Recognition of the helicase inhibitor G39P by a nanobody

The target was a protein containing the N-terminal domain of the replicative helicase inhibitor G39P. The site lay on a helical surface of mixed charged and nonpolar side chains. Every structure here, and every gain, loss or tie, was computed rather than measured.

Target sequence: MITRSDALDIMTAVIAAHPRTAPRWHDDPDAARATADIWAKMFNRHNLAAPDILEAVIVRAADTPQTAPEPGELVAAARQIRQDRASREQGDRDQRALHEAKIDRKIANFAGNFGMEIDGPIR

Starting nanobody: EVQLVESGGGLVQAGGSLRLFCAASGFPFILSYMAWLRQAPGKRREWVADIDNNGRTRYADSVKDRFTISRDNAKNTVSLQMNSLKPEDTAIYFCARYHPFIDIRTAPEDAPDIYWGQGTQVTVSS

Here is the predicted structure of the unmutated complex.
Amino acid sequence: MITRSDALDIMTAVIAAHPRTAPRWHDDPDAARATADIWAKMFNRHNLAAPDILEAVIVRAADTPQTAPEPGELVAAARQIRQDRASREQGDRDQRALHEAKIDRKIANFAGNFGMEIDGPIR
Amino acid sequence: EVQLVESGGGLVQAGGSLRLFCAASGFPFILSYMAWLRQAPGKRREWVADIDNNGRTRYADSVKDRFTISRDNAKNTVSLQMNSLKPEDTAIYFCARYHPFIDIRTAPEDAPDIYWGQGTQVTVSS
């Protein structure tokens, strides 16, 4: 189940992938939290897992780098990622664990490649 | 499930050193900001140091030049090297995980977006 904190992580990944076009959520933390609650409900409507949504951020950024995604685009992409994995890995439960570890590595590489610095509010 | 497990606390004489560790799991560590806070008996929780996802650090004035926060993204750990310890450093030390959108120095202790470990006791004797 996607929590507010999971949605904030996904929003952070969107900022990392689209530093020029992502919404400026750091300017209004209360609005960012409200957005995260709505995003979590959208993801949970489709029973999505955070690793698939985080991969959706990466795939979408690679395909359409000039604009940050709307959350509905992430839903659609994450559902496709889940379906593609299930089709290839029918009957092999260990592949899901490998997929989750691979996504963590992809996020790490993505952040490093963009020289990620997420400007937070006053520190 | 987010987990933060602190270790390395103990009893030490004034002028001594300790190194605290925080093992993190259940979240994308490299996207997270990490912090150490402490709570002395009868006092409010006090921010000590934090480190952003790029390794930039900030320190409370009371610990600057004596404490060093660092992170190891390969091991998902944060550490706090504490040198020249004083009796006033006696406290329970908490590792915290938070998002870039939050100012850990002013956030309420019960904020639902901030995750805390159970804490580790540091006691500095005279």

Numbering runs sequentially along each chain and follows no antibody scheme. All mutations were in the nanobody, each made on the running best.

The first trial, N54S in CDR2, was predicted to perform better than the starting design. The asparagine had hydrogen-bonded to the backbone of target M116, whereas serine made no lasting contact, and binder Y33 and D113 also lost packing. These losses did not explain the gain. N54S was carried forward.

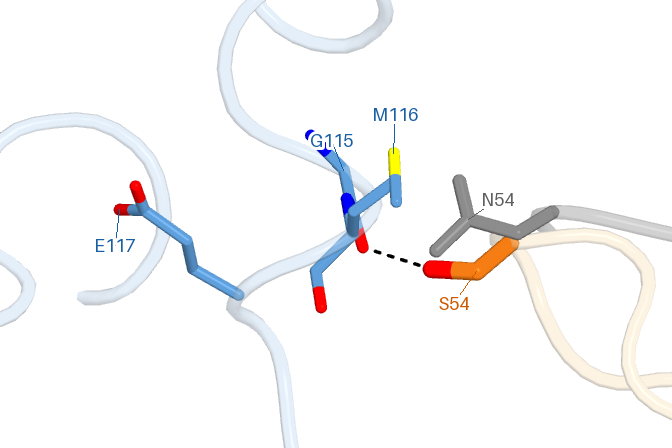
N54S beside target G115, M116 and E117, with the old side chain gray, the new one orange and target residues blue. Throughout, dashed lines are the polar contacts of just the one model drawn; a bond that most other predictions lack is treated as absent in the text.

After H99F in CDR3, predicted affinity improved greatly. Histidine had hydrogen-bonded to target S5 and D9 while lying against both and L8. Phenylalanine kept only the packing. Binder F101 left target I15 for P29 and R33, and the backbone of binder P112 gained a hydrogen bond to target R33. A nonpolar ring costs less to remove from water, which, with the resettled loop, may have outweighed the lost bonds. N54S+H99F became the running best.

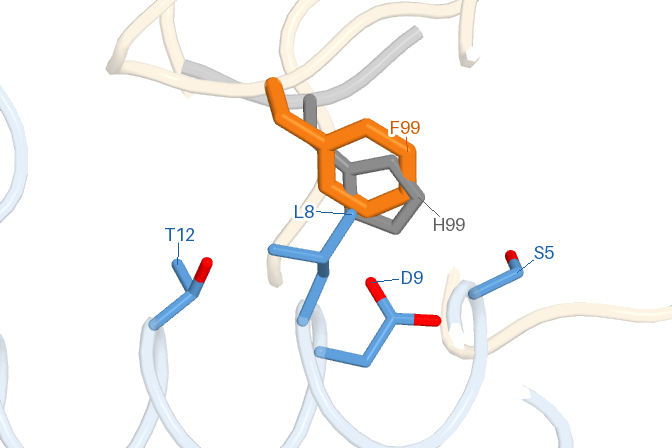
H99F with target S5, L8, D9 and T12.

With D113S in CDR3, the nanobody was predicted to bind far more loosely. Aspartate had formed salt bridges with target R4 and R33 and rested against L8. Serine only grazed them, the pose shifted, and binder F101 and P112 lost hold of target R33. The negative charge probably anchored the loop between the two arginines, and D113 was retained.

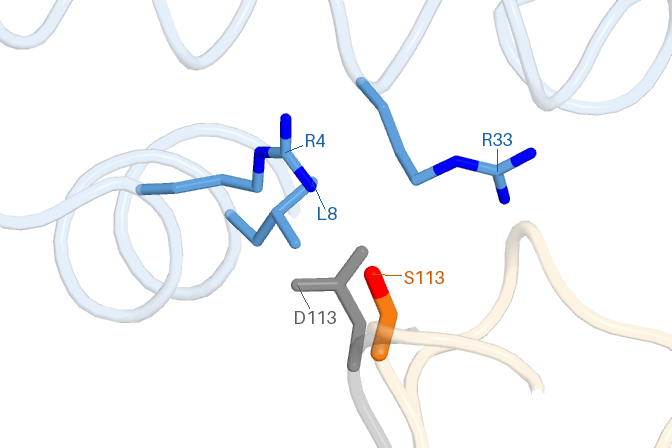
D113S with target R4, L8 and R33.

The T57E form was computed to perform on a par with the running best. Neither threonine nor glutamate at this CDR2 position engaged the target steadily, so the added charge had no evident partner. Like every tie, it was set aside.

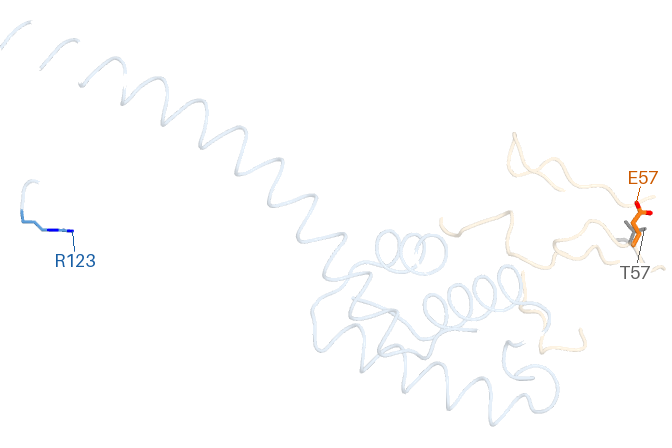
T57E with target R123.

Predicted affinity after S54D was essentially unchanged. Aspartate, like the serine before it, found no persistent contact from this part of CDR2.

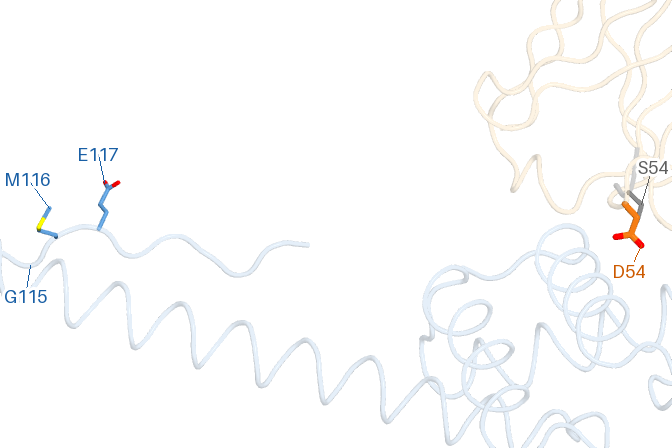
S54D with target G115, M116 and E117.

With T57Y, the nanobody was expected to bind much like the running best. The aromatic ring gained no stable contact that threonine had lacked, so bulk did no more here than charge.

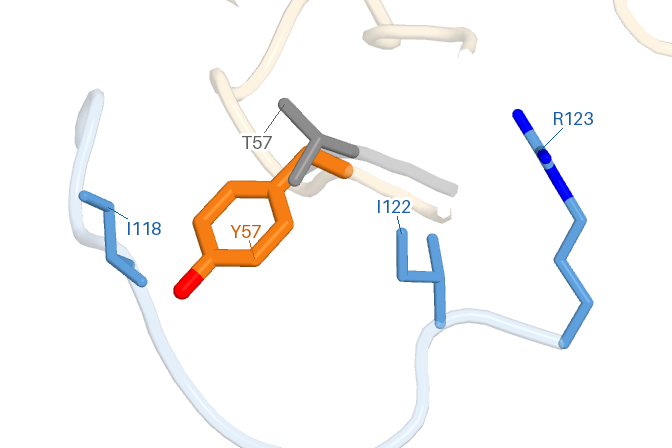
T57Y with target I118, I122 and R123.

The P112L form, altered in CDR3, was predicted to perform worse and was dropped. Proline had packed against target R33 and hydrogen-bonded to it through the backbone. Leucine did neither, and binder D113 came away from target L8. The rigid proline may have held the backbone in a shape suited to these contacts.

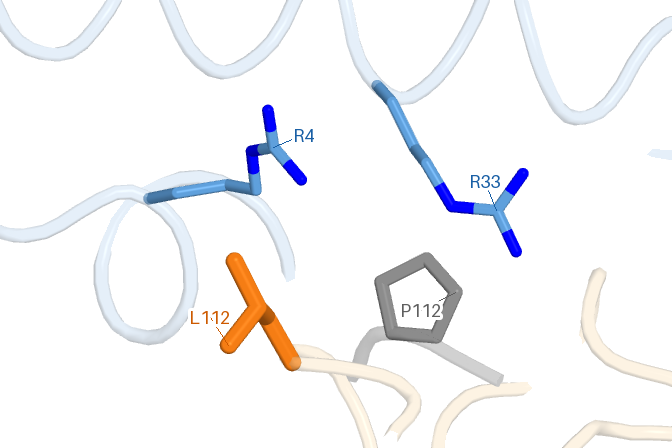
P112L with target R4 and R33.

After Y33W in CDR1, computed affinity stayed about the same. Tyrosine had made no steady contact, while the larger tryptophan reached target G120 and R123. Binder I30, L31 and D103 also picked up target A108, I107 and I122, respectively. Extra packing on this C-terminal stretch apparently counted for little.

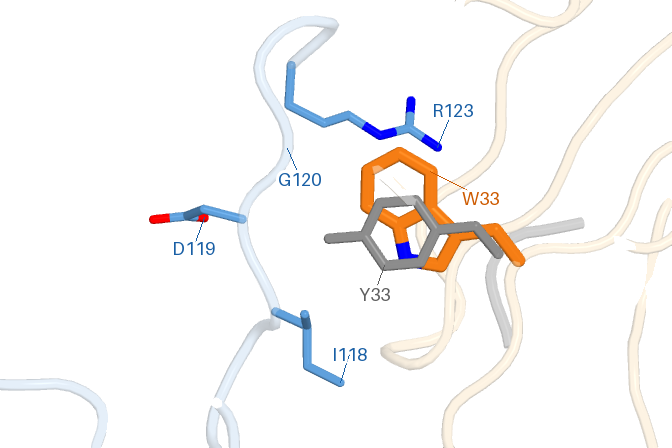
Y33W with target I118, D119, G120 and R123.

With P112D, modelled binding roughly matched the running best. The proline's contacts with target R33 vanished again, aspartate only brushed target R4, and binder D113 lost its links to target R4 and L8. This time, however, the pose shifted, bringing binder L31 against target T12 and giving binder Y115 a hydrogen bond to target S5. These may have supplied compensation that the leucine variant lacked.

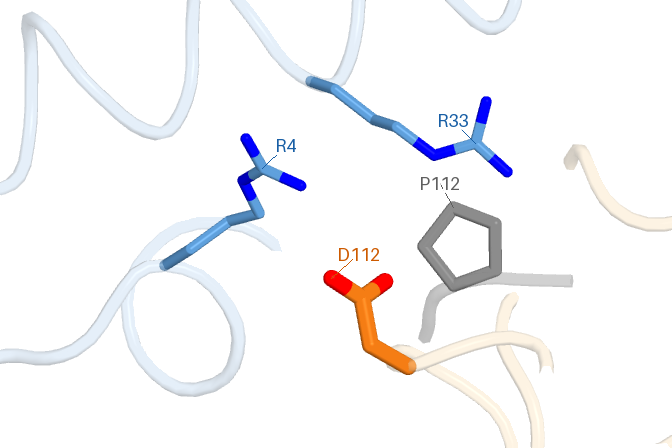
P112D with target R4 and R33.

The P100Q form, in CDR3, was predicted to outperform the running best. Proline had rested on target T12, whereas glutamine lay against target H26. Its longer, flexible side chain may have fitted that polar neighborhood better, although no hydrogen bond appeared. N54S+H99F+P100Q became the running best.

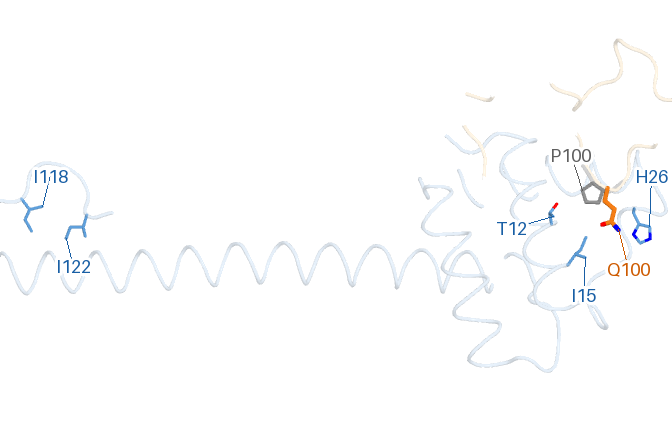
P100Q with target T12, I15, H26, I118 and I122.

Expected affinity after Q100Y was about level. Tyrosine exchanged the contact with target H26 for one with the nonpolar I15, suggesting that this position had two comparably useful partners. Glutamine stayed.

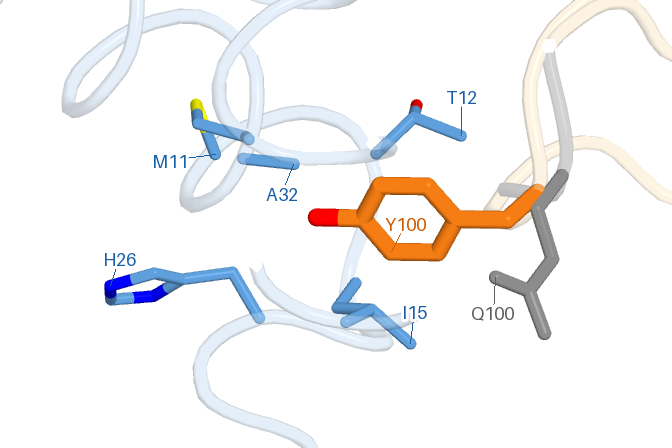
Q100Y with target M11, T12, I15, H26 and A32.

With L31I in CDR1, the nanobody was predicted to bind more loosely. Both isomers packed against target T12 and A13, but binder F99 lost contact with target S5. Isoleucine branches closer to the backbone, which may have disturbed the fit nearby. Leucine was kept.

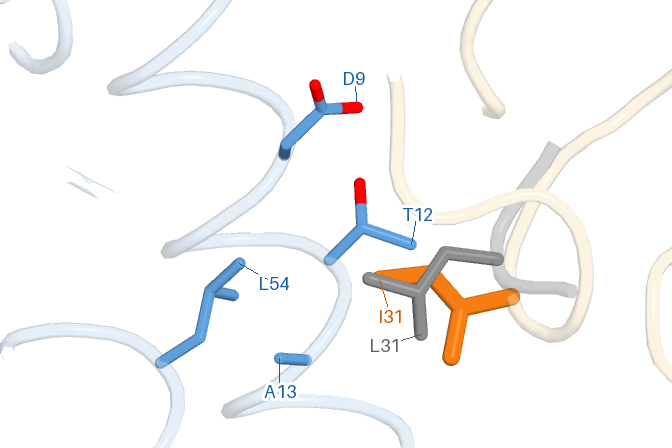
L31I with target D9, T12, A13 and L54.

The F27D form, also in CDR1, was computed to perform far worse and was discarded. Either residue only skimmed target D9, and binder Y115 even gained a hydrogen bond to target S5, so the contacts did not account for the loss. Phenylalanine here often supports the fold of CDR1, and aspartate may have removed that support or been repelled by target D9.

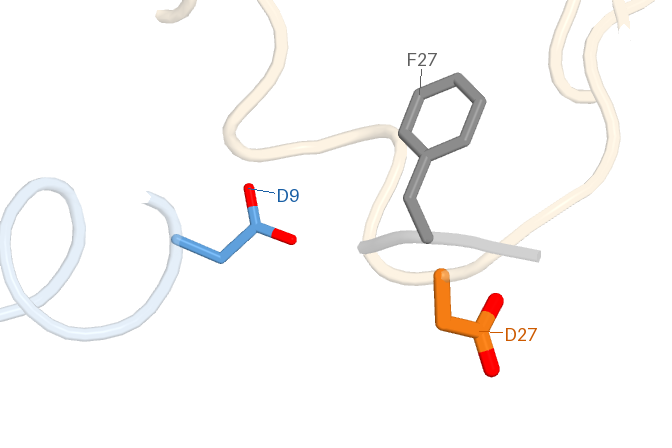
F27D with target D9.

After R105E in CDR3, predicted affinity was much the same. The pose shifted, but neither side chain held on to the target, which probably explains why a charge reversal was tolerated.

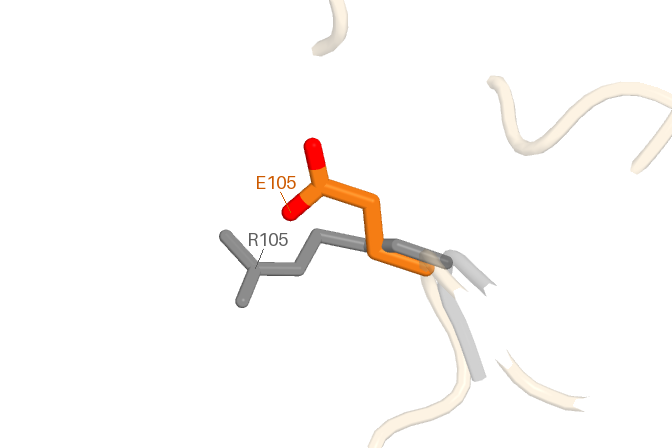
R105E, with no target residue near enough to be drawn.

With the reversion F99H, modelled binding was far looser. Histidine restored its hydrogen bonds to target S5 and D9, but the pose moved. Binder Q100 lost target H26, and binder F101 traded target P29 and R33 for I15 and W25. This mirrored the second trial and suggested that position 99 mattered partly by placing its neighbors. Phenylalanine was retained.

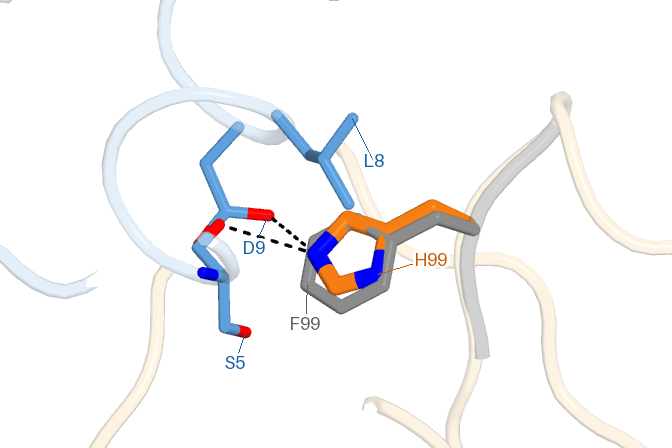
F99H with target S5, L8 and D9, the old binder laid onto the new pose.

The F101R form, in CDR3, was predicted to perform far worse and was rejected. Phenylalanine had nestled among target L8, H26, P29, A32 and R33. The arginine variant could not be placed reliably, so its contacts were unknown. A positive charge was probably ill suited to a largely nonpolar hollow bordered by another arginine.

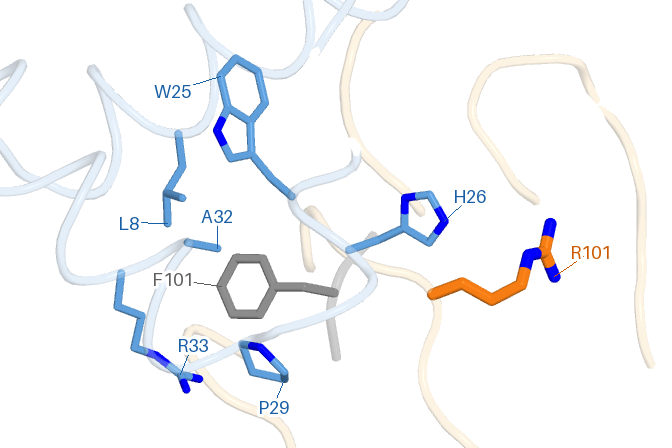
F101R laid onto the earlier design's pose, with target L8, W25, H26, P29, A32 and R33.

The best design overall was N54S+H99F+P100Q, which had a confidently modelled interface and was predicted to bind far better than the start.

Final sequence: EVQLVESGGGLVQAGGSLRLFCAASGFPFILSYMAWLRQAPGKRREWVADIDNSGRTRYADSVKDRFTISRDNAKNTVSLQMNSLKPEDTAIYFCARYFQFIDIRTAPEDAPDIYWGQGTQVTVSS

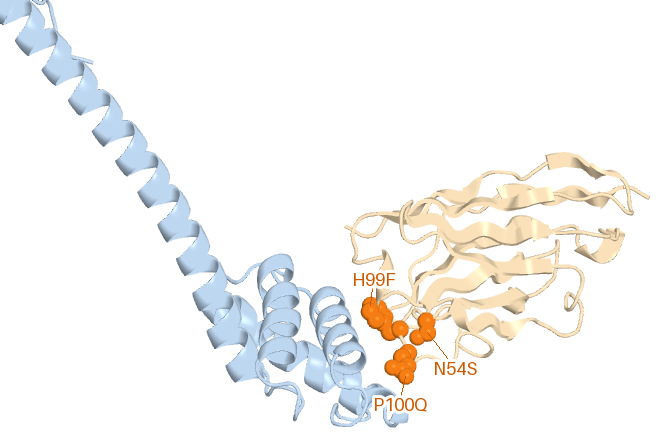
The whole final complex, with the target pale blue, the binder pale orange and side chains that differ from the start as orange spheres.

The predictions favored a binder whose CDR3 combined nonpolar rings with a well-placed acid. Binder F99 covered target S5 and L8, and binder F101 filled the space among target L8, H26, P29, A32 and R33. Binder D113 bridged target R4 and R33, with proline before it, though aspartate served about as well at 112. Position 100 did well with glutamine or tyrosine, and position 54 with serine or aspartate. In CDR1, the predictions favored phenylalanine at 27 and leucine at 31, the latter against target T12 and A13. Binder P28 and R97 also met target D9, through packing and a salt bridge, but were never varied.

The changes to avoid, by the same predictions, were histidine at 99, arginine at 101, serine at 113 and aspartate at 27, and less severely leucine at 112 and isoleucine at 31. The substitutions tried at 57 and 105, and added packing on the target's C-terminal stretch, brought no computed advantage.